Researcher: How does an antibody grip a surface where greasy side chains and exposed strand backbone lie between charges of opposite sign? That is the problem at this site on N-alpha-acetyltransferase 38, the NatC auxiliary subunit of Schizosaccharomyces pombe.

The target sequence: MENGEILLTSWLNRSVHIEIFDERKFIGKFLCTDREGAAILSNTTEYNKGFSRALGLVVIPGKHIKSFSVRA

The starting antibody Fv: VH: QVQLVQSGAEVKKPGASVKVSCKASGYTFRYQAIHWVRQAPGQGLEWVGWILPGFGLTFYAQKFRGRVTMTRDTSISTAYMELSRLRSDDTAVYYCARSHLLIFAVMSGGDPWGRGTLVTVSS VL: QAVLTQPPSVSGAPGQRVTISCTGSSSNTVAGSDVHWYQQLPGTAPKLLIYENNKRPSGVPDRFSGSKSGTSASLAITGLQAEDEADYYCQSYDGSSESLVFGGGTQLTVL

Modeller: Every structure and outcome here is a prediction, with no measurement behind it. Numbering is sequential along each chain, not by an antibody scheme. At the start, the heavy chain covers the target's hydrophobic I40, L57 and V59, and heavy R30 pairs with target D34. Light D34 and E52 pair with target R53.

Researcher: Heavy A33, in CDR-H1, has no steady contact with the target. Is the binder with heavy A33→L predicted to be weaker or stronger?

Modeller: Stronger, and it becomes the current lead. The leucine reaches target L57, although heavy I103 leaves target P61. In this setting, the added hydrophobic contact may be what helps.

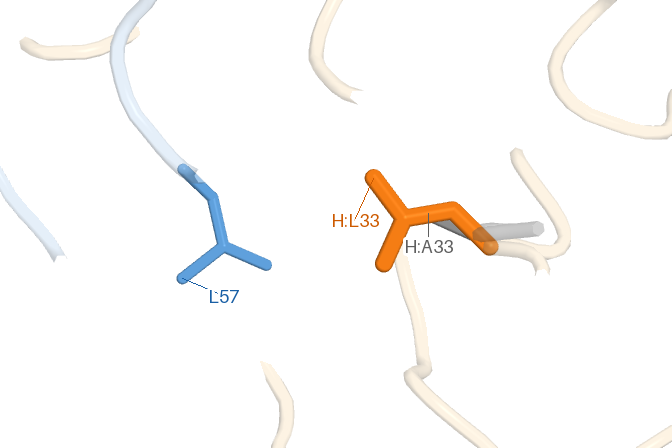
Heavy A33→L beside target L57, with the old side chain gray, the new one orange and the target blue. Dashes in these pictures mark polar contacts in a single prediction; some don't hold up in repeat predictions, and the text doesn't count them.

Researcher: Light N28, in CDR-L1, stays off the target. With light N28→D, would the modelled binder hold on more firmly?

Modeller: No, about as firmly as before, so the edit is dropped. The aspartate stays off the target too. Heavy I103 regains target P61 and heavy M107 meets target L55, without evident benefit.

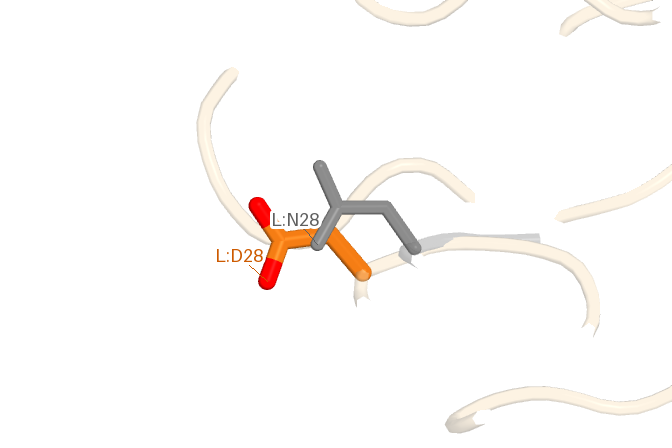
Light N28→D, with no target residue near enough to draw.

Researcher: In CDR-H3, heavy F104 lies against target I20, R24, F26 and I60 and bonds to the V59 backbone. Heavy G110 has no lasting contact, and light G32 shares a backbone hydrogen bond with target A54. What happens to predicted affinity with heavy F104→H + heavy G110→F + light G32→R?

Modeller: It rises, and all three edits carry forward. Yet the histidine only brushes target R24, the new phenylalanine finds no partner, and the arginine keeps the same backbone bond. These contacts don't explain the gain.

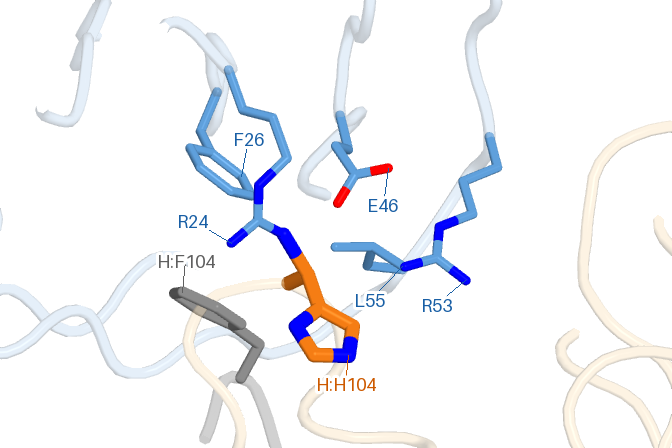
Heavy F104→H, with the old binder laid onto the new pose, near target R24, F26, E46, R53 and L55.

Researcher: Light E52, in CDR-L2, forms a salt bridge with target R53. Judge light E52→D: does computed binding drop?

Modeller: No, it holds steady, and the current lead keeps glutamate. The shorter acid loses the bridge. Heavy Y31 and L57 gain contact with target D34 and L31 respectively, while heavy R30 nears the like-charged target R35. Light D34 may be partner enough for target R53.

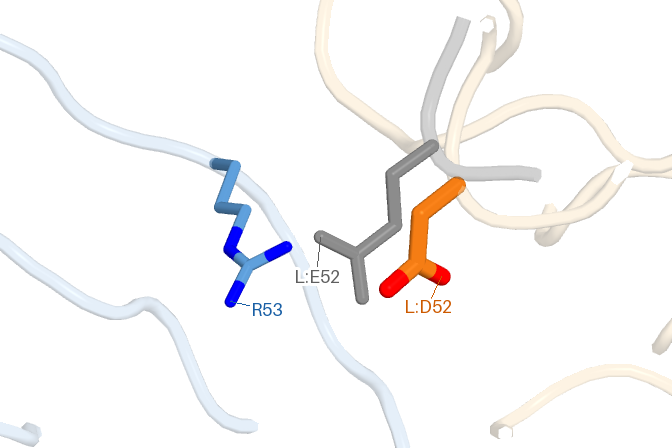
Light E52→D beside target R53.

Researcher: Heavy L102 grazes target V59, while heavy Q32 and light N28 lack steady contacts. True or false: heavy Q32→D + heavy L102→Q + light N28→D is predicted to bind less tightly than the current lead.

Modeller: False; predicted binding is roughly equal, and the set is dropped. The glutamine skims target V59 and P61, and neither aspartate engages. Among other shifts, heavy R30 gains a salt bridge to target E36 while light E52 loses its own, so the changes may offset each other.

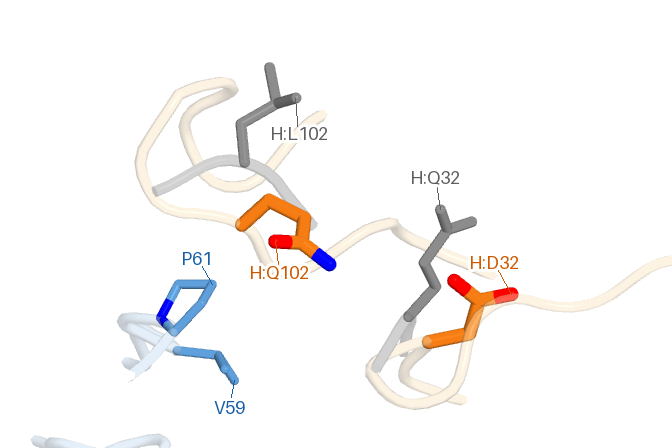
Heavy L102→Q + heavy Q32→D, with target V59 and P61.

Researcher: Heavy F29, heavy S99 and light S99 have no stable target contact, and heavy L102 still grazes target V59. Weaker or stronger in prediction: heavy F29→L + heavy S99→Q + heavy L102→Q + light S99→A?

Modeller: Stronger, and all four join the current lead. The contacts are essentially unchanged and offer no explanation. An effect on loop shape is possible, but no single edit can take the credit.

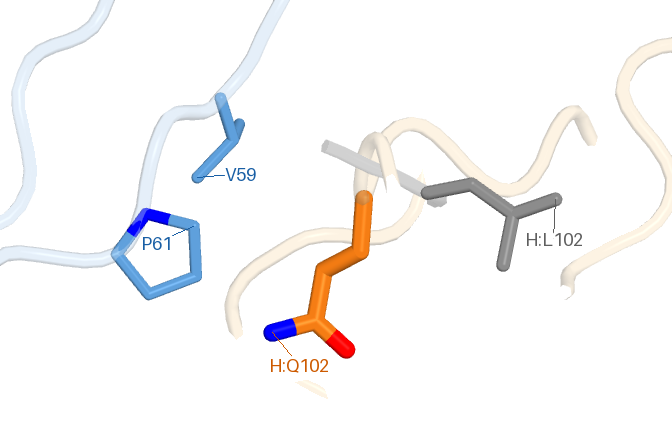
Heavy L102→Q near target V59 and P61.

Researcher: Heavy L57, in CDR-H2, rests on target L31. Would heavy L57→Y be expected to hold the target more firmly?

Modeller: No, about as firmly, so leucine stays. Tyrosine settles on target C32, which heavy F55 gives up, and CDR-H3 contacts shuffle. The ring seems to redistribute contact more than add it.

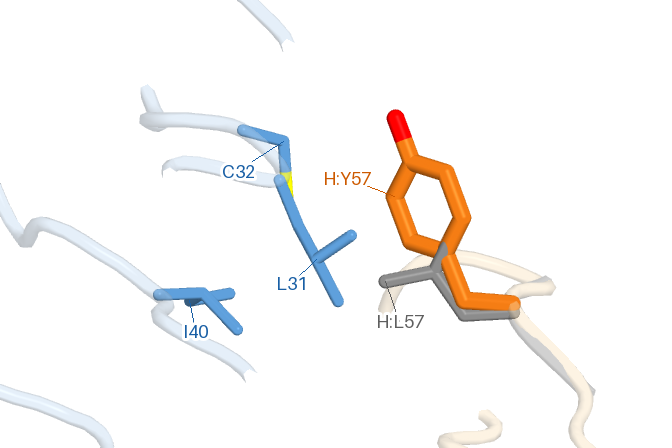
Heavy L57→Y with target L31, C32 and I40.

Researcher: Heavy L29, G54 and Q99 make no steady contact, and light R32 bonds to target A54 through its backbone. What happens to modelled affinity with heavy L29→F + heavy G54→N + heavy Q99→S + light R32→G?

Modeller: It falls sharply, and the current lead stands. The asparagine hydrogen-bonds to target D34, while heavy R30 loses its salt bridge there. Heavy Y31 shifts from target V59 toward D34 and E36, and heavy L33 leaves target L57. Competition for target D34 is plausible, but the three reversions could also matter.

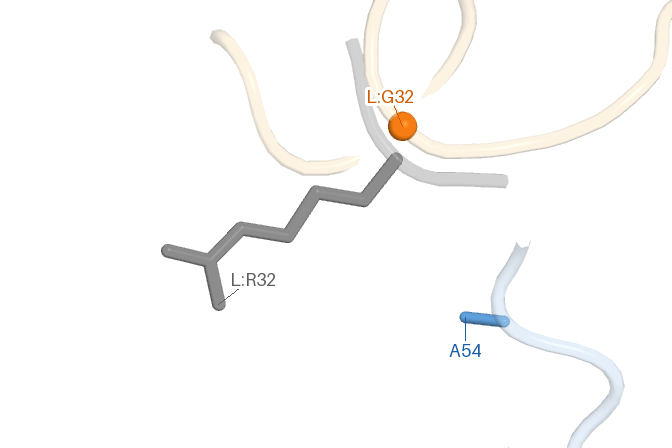
Light R32→G beside target A54.

Researcher: In the current lead, heavy L33 leans on target L57. Judge heavy L33→A: does predicted binding drop?

Modeller: No, it climbs, so alanine returns. It hardly reaches target L57, but heavy Y31 presses against target D34, heavy L101 meets target V58, and heavy I103 gains a backbone bond to target V59. Leucine helped earlier, so the preferred size probably depends on context: with CDR-H3 altered, a small residue may let that loop settle closer.

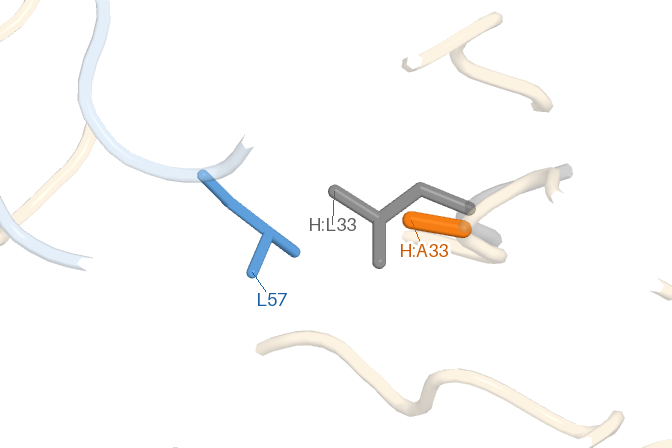
Heavy L33→A beside target L57.

Researcher: Heavy Q102 skims target V59 and P61, heavy H104 brushes target R24 and H64, and light E98 rests on target N43. True or false: heavy Q102→T + heavy H104→F + light E98→D binds less tightly in the predictions.

Modeller: False; they come out roughly equal, and nothing is kept. Threonine grazes target V59, phenylalanine covers target I20, P61 and H64, and aspartate adds a bond to the target N43 backbone. Contacts lost by heavy L101, heavy I103 and light S33 may cancel those gains.

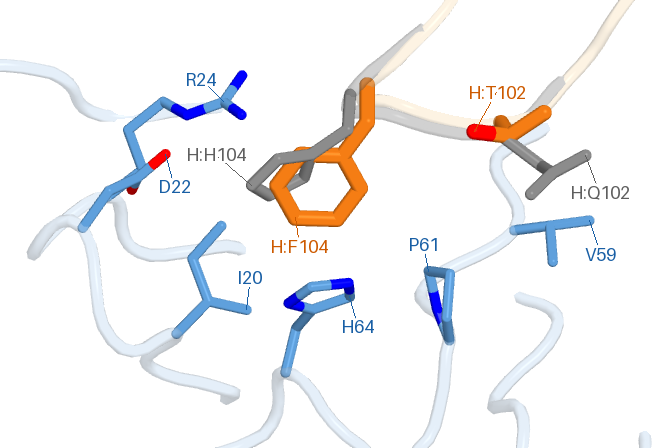
Heavy H104→F + heavy Q102→T among target I20, R24, V59, P61 and H64.

Researcher: Light R32 has its backbone bond to target A54. Is light R32→G alone computed to be weaker or stronger?

Modeller: Neither, and arginine stays. Glycine makes the same bond, which needs no side chain. This suggests that the edit did not by itself cause the earlier sharp fall.

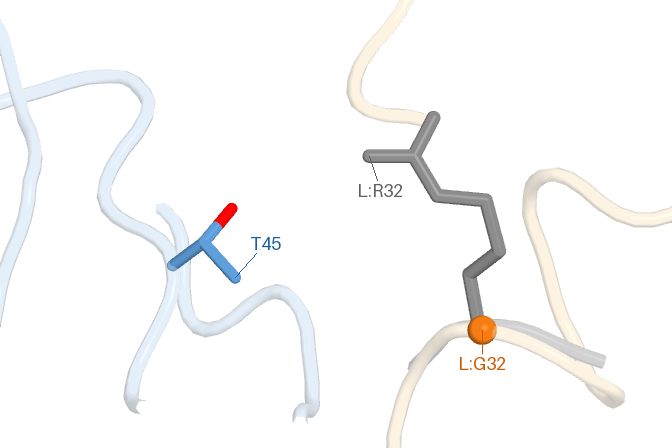
Light R32→G near target T45.

Researcher: Heavy H104 only brushes target R24 and H64. With heavy H104→F alone, would the predicted hold be firmer?

Modeller: No, about as firm as before, so histidine remains. The phenyl ring lies against target I20, P61 and H64, but heavy I103 moves from target I20 to V58, and light Y93 leaves target L55. The neighbouring heavy residues may be competing for one patch.

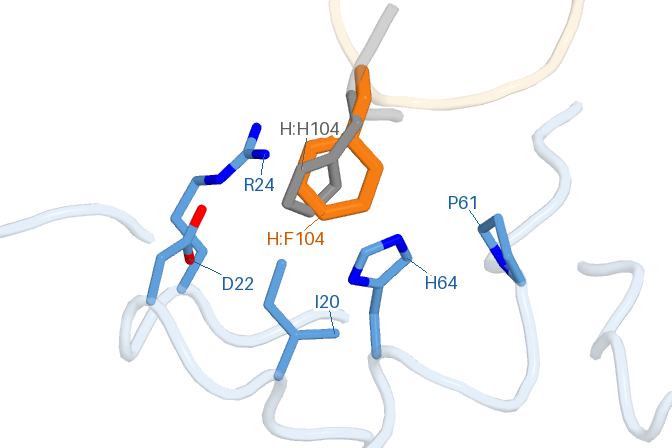
Heavy H104→F among target I20, D22, R24, P61 and H64.

Researcher: Heavy F55, in CDR-H2, spans target C32, D34 and I40. What happens to expected affinity with heavy F55→L?

Modeller: It falls slightly, and the edit is dropped. Leucine keeps target C32 and I40 but misses D34. Heavy L52 also loses target I40, though heavy H104 bonds to target R24. The flat ring probably covers this stretch of strand a little better.

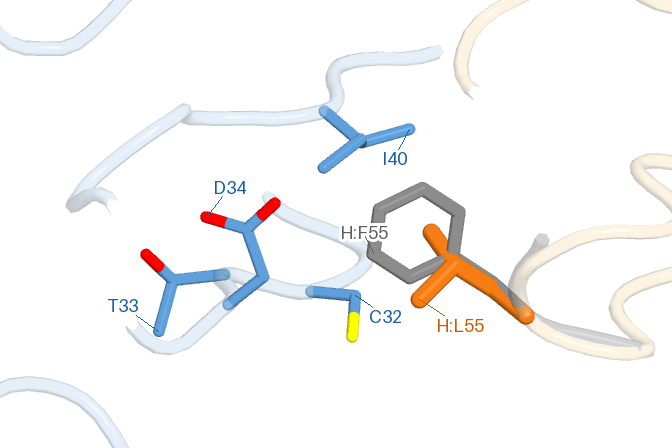
Heavy F55→L with target C32, T33, D34 and I40.

Researcher: Heavy L29 and G54 lack steady contacts, while heavy Q102 and H104 lightly touch target V59 and P61, and R24 and H64, respectively. Judge heavy L29→F + heavy G54→N + heavy Q102→G + heavy H104→F: does modelled binding drop?

Modeller: Yes, it drops, and the current lead stands. Heavy F29 and N54 find no partner, glycine grazes target V59, and heavy F104 meets target H64. Despite gains elsewhere, heavy I103 loses its backbone bond, and heavy Y31 and L52 lose packing against target D34 and I40. Heavy L29→F + heavy G54→N also featured in the sharp fall, so both are suspects, though their effects can't be separated.

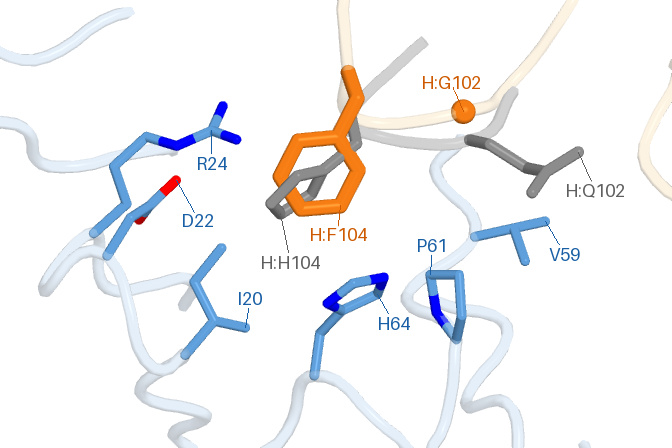
Heavy H104→F + heavy Q102→G among target I20, R24, V59, P61 and H64.

Researcher: Light R32 still holds target A54 by the backbone. True or false: light R32→Y is predicted to bind less tightly than the current lead.

Modeller: False; predicted binding is roughly equal, and arginine is retained. Tyrosine keeps the bond, while light S33 loses its own to target A54 and heavy H104 gains one to target R24. With glycine, arginine and tyrosine faring alike, the backbone seems to do the work here.

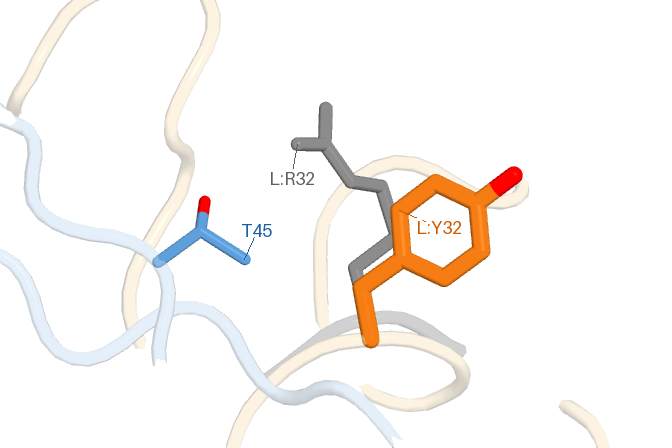
Light R32→Y near target T45.

Researcher: Heavy Y31 hydrogen-bonds to target D34 and lies against it, A38 and V59. Heavy F55 spans target C32, D34 and I40. Light Y93 bonds to target N43 and covers target A54, L55 and G56. Weaker or stronger in prediction: heavy Y31→N + heavy F55→W + light Y93→H?

Modeller: Much weaker, so none is kept. Asparagine scarcely reaches target V59, tryptophan misses target D34, and histidine retains only target G56. Heavy R30 also loses its salt bridge. Removing tyrosines that combine packing with hydrogen bonding is a likely cause, though no edit is isolated.

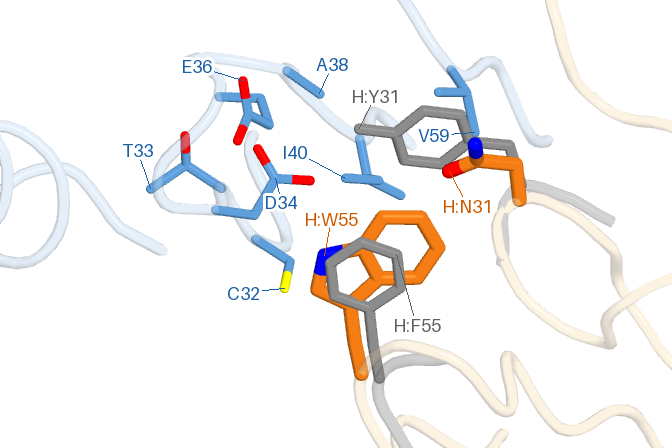
Heavy F55→W + heavy Y31→N among target C32, D34, A38, I40 and V59.

Researcher: Which design comes out best overall?

Modeller: The one carrying heavy F29→L + heavy S99→Q + heavy L102→Q + heavy F104→H + heavy G110→F + light G32→R + light S99→A. It is predicted to bind far better than the start, with a confidently modelled interface.

Its sequence: VH: QVQLVQSGAEVKKPGASVKVSCKASGYTLRYQAIHWVRQAPGQGLEWVGWILPGFGLTFYAQKFRGRVTMTRDTSISTAYMELSRLRSDDTAVYYCARQHLQIHAVMSGFDPWGRGTLVTVSS VL: QAVLTQPPSVSGAPGQRVTISCTGSSSNTVARSDVHWYQQLPGTAPKLLIYENNKRPSGVPDRFSGSKSGTSASLAITGLQAEDEADYYCQSYDGSSEALVFGGGTQLTVL

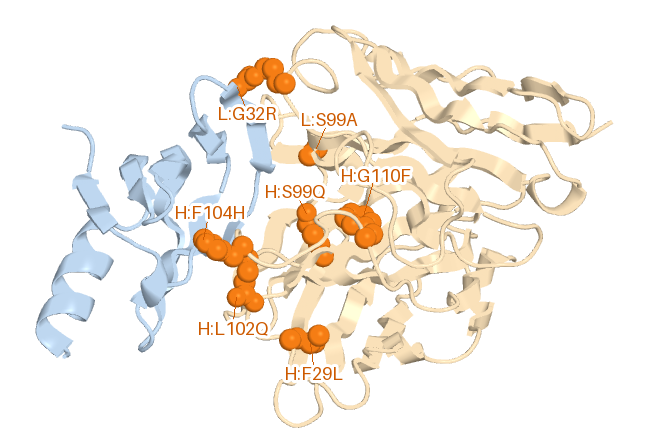
The final complex, with the target pale blue, the binder pale orange and side chains that differ from the start as orange spheres.

Researcher: So what does this target want from a binder?

Modeller: The predictions favor a hydrophobic centre with backbone pairing. Heavy L101 and I103 both bond to the target V59 backbone, the first covering target L57 to V59, the second target I20, F26 and I60. Heavy W50 and L52 cover target L57 and I40.

On the flanks, they favor complementary charges beside aromatic rings. Target D34 takes heavy R30, Y31 and F55. Target R53 takes light D34 and E52, though the latter's bridge seems dispensable, while light Y93 lies across target A54 to G56. Light position 32 accepts very different side chains, heavy 104 accepts histidine or phenylalanine, and heavy 33 does better small alongside the final CDR-H3.

They argue against replacing the interface aromatics together, against combining heavy L29→F + heavy G54→N, and against counting on bulk that merely takes over a neighbour's contact.